# A minibinder against the probable chemoreceptor glutamine deamidase CheD

Target, CheD from Bacillota: MTSIETTVVKVGIADLKIIQFPQLIRTSGLGSCVGTVIYDDKKEIAGLSHVLLPYSQQGKQANTNPYKYADTAISYLYNELLKRGANQSSLKAKLAGGAQMFQLRTGSDLMRIGPRNVESVELALAEFGIPIVSKDVGGNLGRTIEFDPRSKLLAVRKINQEVIMI

Starting binder: SKKELREKLLMLLLERLQKIGYKFAEEMEEDEPAELFEDEDEVKVRDKNGVYDAEDYKKYLEEKGYEELKKELEEYIEDVKKIKEIVEKL

Co-folded model of the target and the binder:
Amino acid sequence: MTSIETTVVKVGIADLKIIQFPQLIRTSGLGSCVGTVIYDDKKEIAGLSHVLLPYSQQGKQANTNPYKYADTAISYLYNELLKRGANQSSLKAKLAGGAQMFQLRTGSDLMRIGPRNVESVELALAEFGIPIVSKDVGGNLGRTIEFDPRSKLLAVRKINQEVIMI
Amino acid sequence: SKKELREKLLMLLLERLQKIGYKFAEEMEEDEPAELFEDEDEVKVRDKNGVYDAEDYKKYLEEKGYEELKKELEEYIEDVKKIKEIVEKL
């Protein structure tokens, strides 16, 4: 009897990776960061991006790591999926993260980076015509997420809560 | 400008918090994760048992053998103090 061994590919902060069945893909430590899965609804291929900041131009270092920023990371992930055989019309997205983890007395709106990351990811996905099927964003708790490209389910774990499937 | 410098320094703190938070999640994956946050200018840690001042949590990390995480937390606390002092003077 032959069995297929499942491997979990881990995506670190400011990084992105693409997997195919039988791989699963996971990222941890989503505080104010946003984890974005883009997957082909008809095929068993998906990618996961772990972005820290909403816009590359606000960093003033345009040629730094593009996976760090929502506006550039989503573009790279989209194009890489197409190069690997995903069909544009079948792409769907799921997101998690964007919690408010950081507050200073200075009170700058700049410090609401979680919601701003979510907004930037949503805008970038809309630019490529990729519908968002589900999301678990905001609040004040961090998240670990794992995506199965066969079931299309995203597992979301938060401190002291049952894992939910979205 | 002073506004631009202030924003850069605050973004550095934010980026540091996100990176150390990721490291906590990665290093403590087998236990329920602990996570860092700031509340009213104080660095705090949250886990399944509650919320702690970061200074108290350093002792727990030492007792559990998470020396690298303890060092990262110490450096973050010190960086927060330094950057806050600079920002307040801008």

All structures and binding effects described here were computed, and none was measured.

## The second strand and first helix

The first variant introduced R6S and R46P into the starting binder, which served as the template. Arg6, in the first helix, grazed the target's Thr106. Arg46, in the second strand, hydrogen-bonded to the target's Asn140 backbone and lay against Leu141. Predicted binding worsened sharply, and no reliable pose emerged. Proline may have distorted the strand, although neither mutation was tested alone.

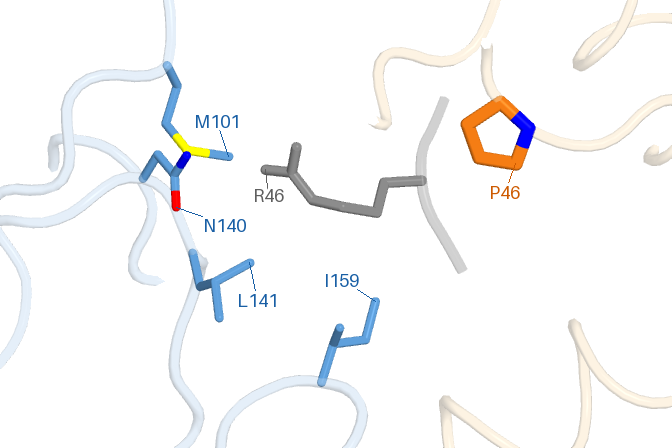
R46P overlaid on the template's pose near target Asn140 and Leu141, with the old side chain gray, the new one orange and target residues blue. Here and below, any dashes link polar atoms that lie close in one sampled model; a bond that most other predictions lack is treated as absent in the text.

R46I replaced the same arginine, while K48W replaced a loop lysine whose backbone bonded to the target's Asn160. Together they appeared strongly to disfavor binding in the model. No dependable placement was found, leaving their separate effects unclear.

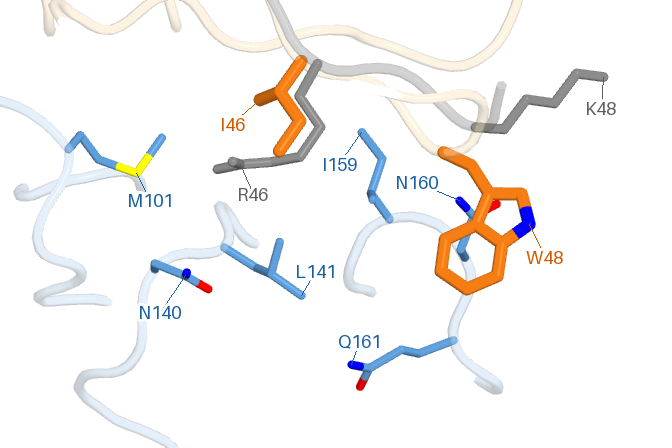
K48W and R46I overlaid on the template's pose near target Asn140, Leu141 and Asn160.

L17A shortened a first-helix leucine that rested on the target's Met101 and Phe102. The predicted interface was less stable. Alanine made no lasting contact and the binder shifted, suggesting that leucine's hydrophobic bulk had helped seat the helix.

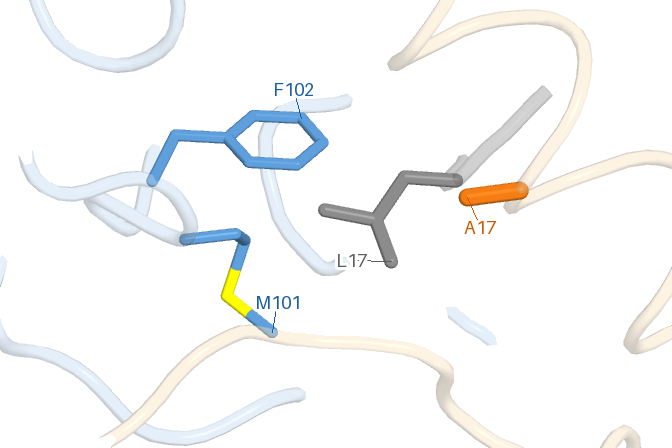
L17A beside target Met101 and Phe102.

Farther along the helix, Y22T removed a ring that touched the target's Gly12, Ile13, Ser28 and His50. Per the model, binding moved neither up nor down. Threonine reached only Ile13, so the ring's broader coverage seemed dispensable.

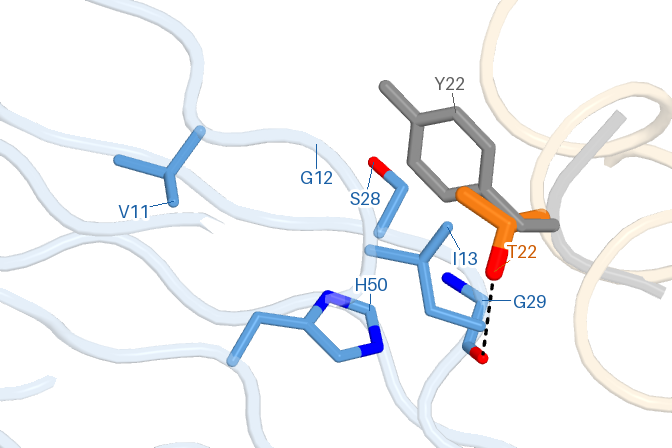
Y22T near target Gly12, Ile13, Ser28 and His50.

D47R reversed the charge of a second-strand residue that brushed the target's Ile159 and Asn160. Predicted binding held. Arg47 bonded to that asparagine through its backbone, an interaction that needs no particular side chain.

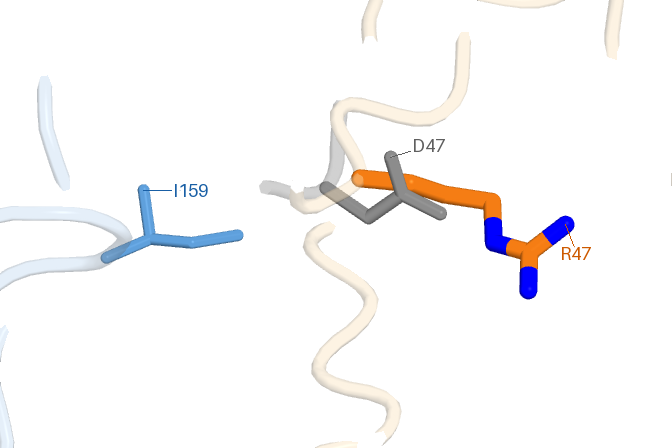
D47R beside target Ile159.

R46E reversed the charge of the neighboring arginine, which engaged the target's Asn140 and Leu141. Taken on its own, it appeared to disfavor binding severely in the calculation. No credible pose remained. Glutamate is shorter and cannot donate a side-chain hydrogen bond to a backbone carbonyl, which probably mattered here.

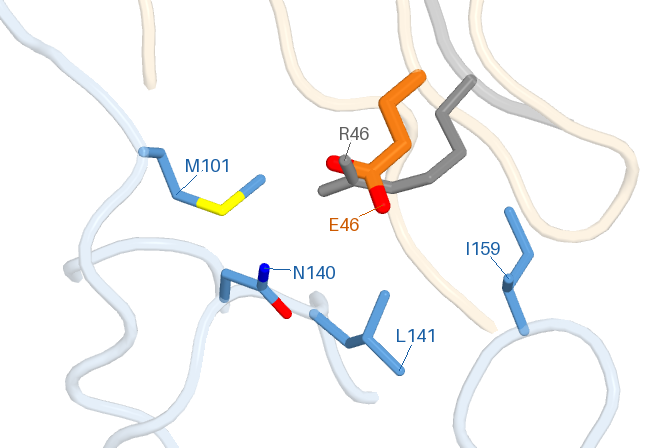
R46E overlaid on the template's pose near target Asn140 and Leu141.

L36H altered a first-strand leucine that skimmed the target's Met101, and R46F put an aromatic ring in place of Arg46. The modelled interface was far less stable, with no well-defined pose. Phenylalanine also lacks a side-chain donor, though the histidine may have contributed.

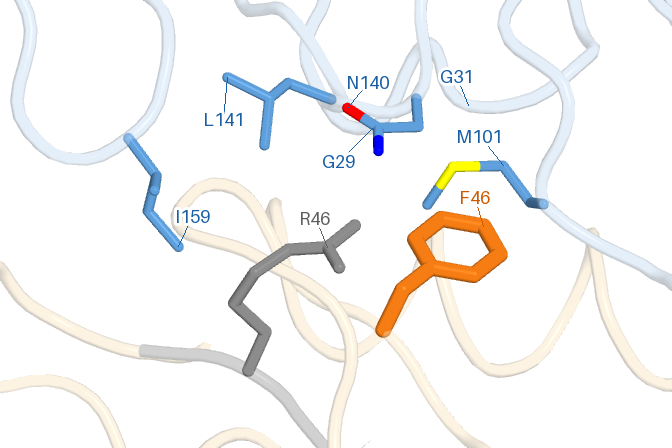
R46F overlaid on the template's pose near target Met101, Asn140 and Leu141.

## Polar contacts along the helix and strands

E15D shortened a first-helix glutamate that touched the target's Leu52 and formed a salt bridge with Lys68. K48R accompanied it, at the loop position bonded to the target's Asn160. Computed binding fell steeply, and the binder could not be placed reliably. Both charges were conserved, so reach or shape may have mattered at either site.

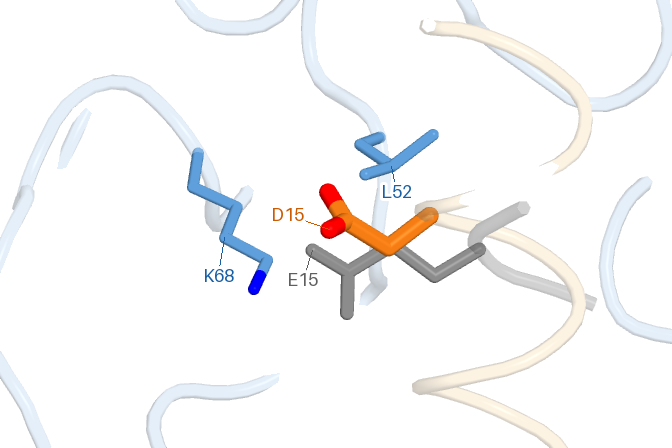
E15D near target Leu52 and Lys68.

Y22Q exchanged the ring lying over the target's Gly12, Ile13, Ser28 and His50 for a flexible amide. Predicted binding was maintained. Glutamine kept contact with Gly12 and Ile13, again suggesting that an aromatic residue was optional.

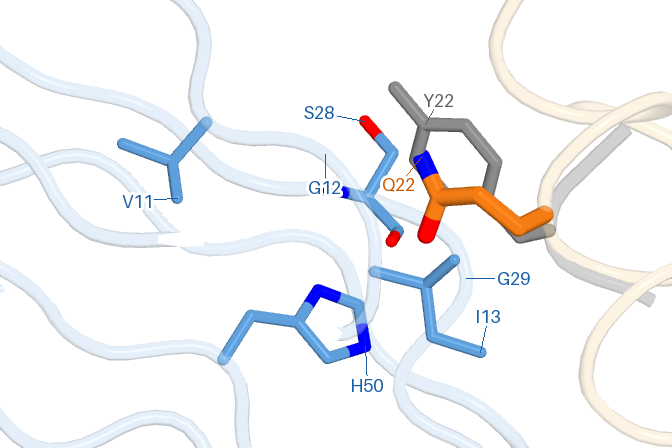
Y22Q near target Gly12, Ile13, Ser28 and His50.

E7Q neutralized a first-helix residue resting on the target's Leu110, while R46K changed the donor to the target's Asn140. The pair appeared to disfavor binding in the model. Gln7 retained its contact, and Lys46 kept the hydrogen bond but lost the target's Leu141. Arginine's longer, flat-ended side chain may serve both purposes better, although E7Q could have shared responsibility.

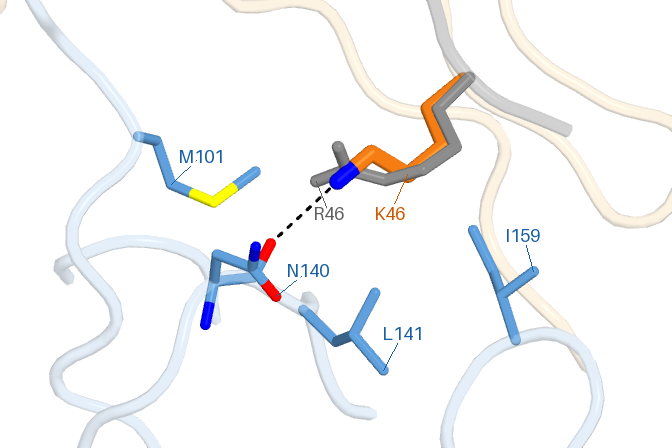
R46K near target Asn140 and Leu141.

## The first strand and its surroundings

E7G removed the side chain touching the target's Leu110, and F37L reduced a first-strand residue lying on the target's Met101. The predicted interface was about as stable as before. Gly7 lost its contact, Leu37 still covered the methionine, and binder Glu38 and Glu40 gained backbone bonds with the target's Gln103. These may have offset any loss.

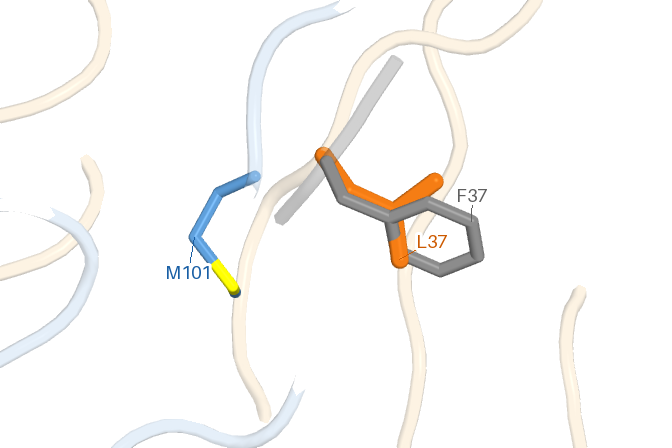
F37L beside target Met101.

K19Y replaced a first-helix lysine resting on the target's Ile13. E35N replaced a first-strand glutamate that touched the target's Met101 and Ile159 and bonded to the Gly142 backbone. Per the model, binding moved upward, and this variant became the template. Tyr19 only grazed Ile13, while Asn35 preserved the glutamate's contacts. Binder Glu38 gained backbone pairing with the target's Gln103, but binder Asp41 lost its salt bridge to Arg105. The contacts did not reveal which mutation helped.

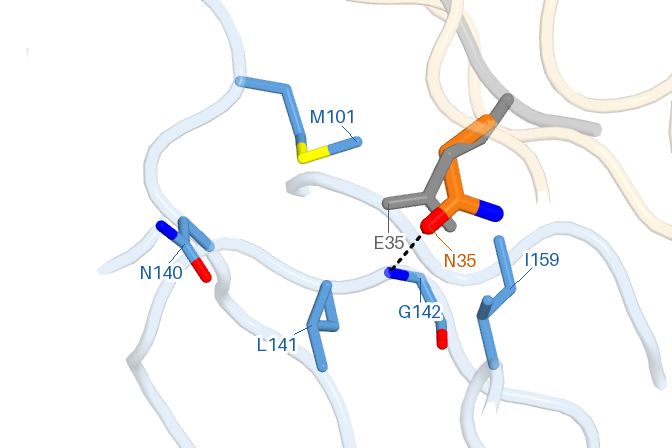
E35N near target Met101, Gly142 and Ile159.

E29M removed a loop glutamate's salt bridges with the target's Lys10 and Arg26, and R46V replaced the arginine at the target's Asn140 and Leu141. Predicted binding deteriorated greatly, with no trustworthy pose. Either loss of polar contacts could have been responsible.

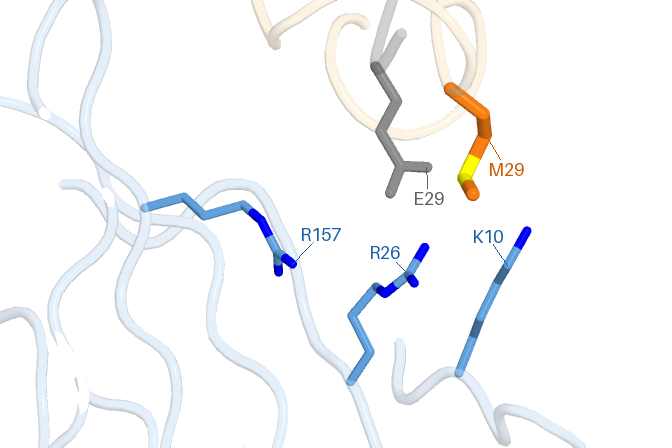
E29M near target Lys10, Arg26 and Arg157.

## The third helix and the strands

K84R changed a third-helix lysine that had touched the target's Leu104 at the start but made no stable contact in the current template. Alone, it appeared binding-neutral in the model. Arginine likewise found no steady partner, consistent with a charged side chain offering little beside leucine.

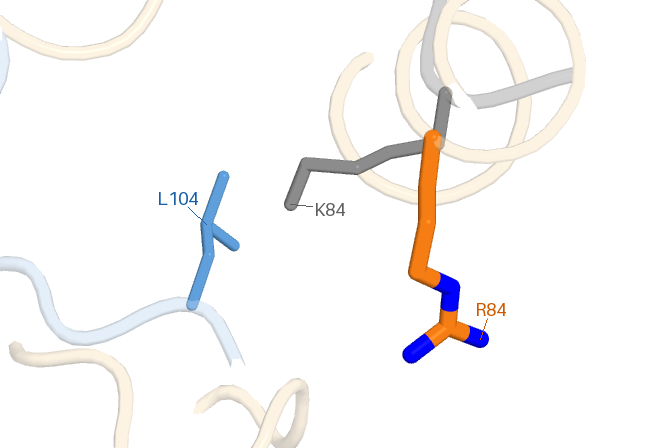
K84R near target Leu104.

R46V was next applied singly to the arginine engaging the target's Asn140 and Leu141. The predicted interface was much less stable. Valine made no persistent contact, and binder Asn35 lost its hold on the target's Gly142 and Ile159. The arginine thus seemed to support neighboring contacts as well as its own.

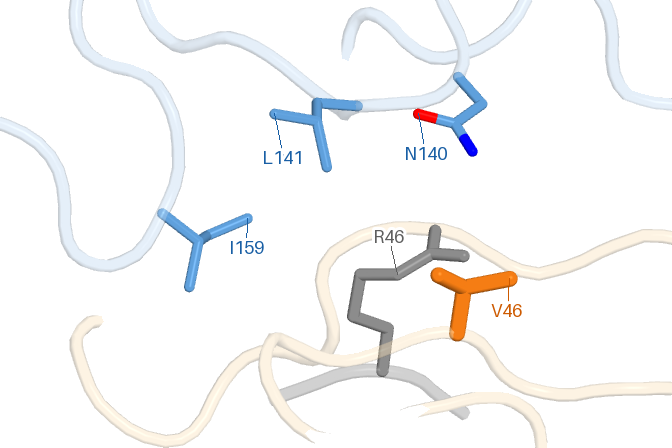
R46V near target Asn140, Leu141 and Ile159.

K84I gave the unengaged third-helix lysine position a branched hydrocarbon side chain. Computed binding rose, and the mutation was carried forward. Ile84 packed against the target's Leu104, a hydrophobic match that probably explained the gain. Binder Glu38 and Glu40 also added hydrogen bonds to the target's Gln103 and Arg105, respectively, and Asp41 regained its salt bridge.

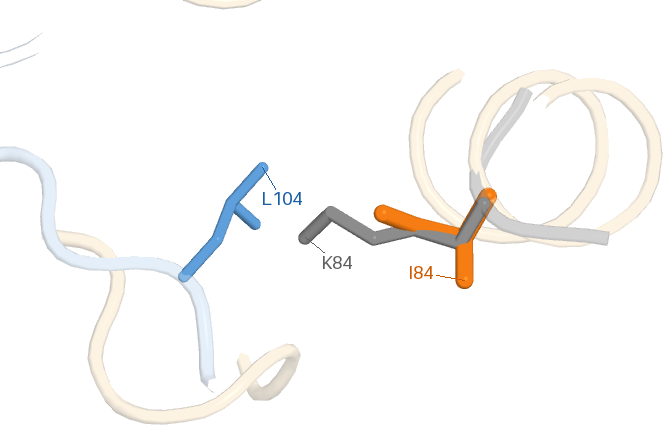
K84I beside target Leu104.

E38V replaced a first-strand glutamate that paired through its backbone with the target's Met101 and Gln103, touched Phe102 and Leu104, and made a further bond to the Gln103 backbone. Predicted binding improved, and the variant became the template. Valine retained only the backbone pairing and the Phe102 contact. Its preference for strands, or the removal of charge from a hydrophobic surface, may have outweighed the lost contacts.

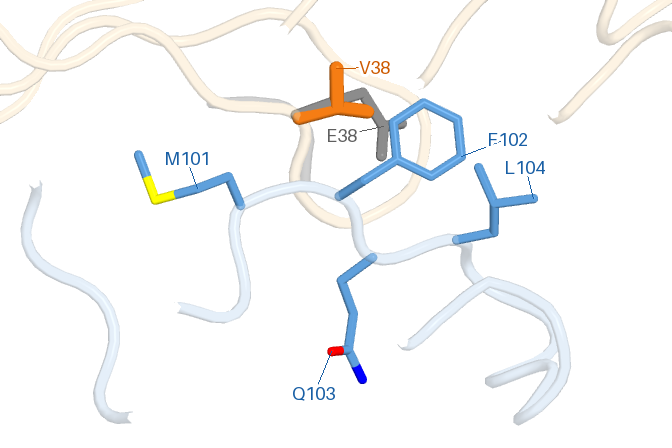
E38V alongside target Met101, Phe102, Gln103 and Leu104.

## The middle of the first helix

Y19E replaced the tyrosine that by now rested on the target's Ile13 and Leu52. It appeared binding-neutral in the calculation, and the template was kept. Glutamate scarcely touched either residue, suggesting that this packing contributed little.

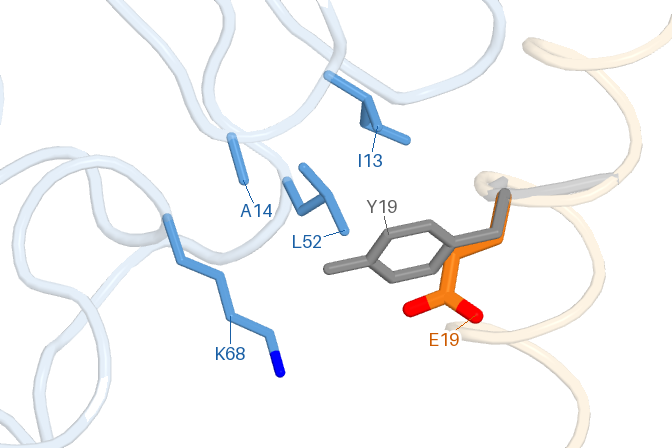
Y19E near target Ile13, Leu52 and Lys68.

## The complete interface

The best design carried K19Y, E35N, E38V and K84I, and was predicted to bind far better than the starting binder, in a well-defined pose.

Its sequence: SKKELREKLLMLLLERLQYIGYKFAEEMEEDEPANLFVDEDEVKVRDKNGVYDAEDYKKYLEEKGYEELKKELEEYIEDVKKIIEIVEKL

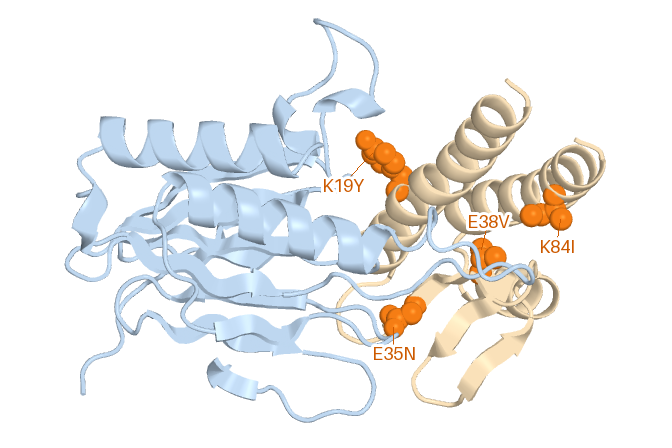
The final complex, with the target pale blue, the binder pale orange and the side chains that differ from the start as orange spheres.

The predictions favored arginine at binder position 46, bonding to the target's Asn140 backbone while lying against Leu141. Every variant lacking it fared worse, including those with glutamate or valine as the sole mutation.

They also favored hydrophobic side chains around the target's Met101, Phe102 and Leu104: leucine over alanine at binder position 17, valine at 38 and isoleucine at 84, although the last contact did not persist in the final model. The binder's Leu10, Met11, Leu13 and Leu14 covered the adjoining surface, including the target's Met111 and Ile113, but were never varied.

Polar contacts completed the modelled interface. Binder positions 38 and 40 paired with the target's backbone at Met101 and Gln103, while binder Gln18 and Asn35 bonded to the target's backbone elsewhere. Binder Glu15 met the target's Lys68, and binder Glu40 and Asp41 met its Arg105. Binder positions 19, 22 and 47 tolerated changes in size or charge.

The predictions argued against replacing the binder's Arg46, trimming Leu17 to alanine, or combining the seemingly conservative E15D and K48R.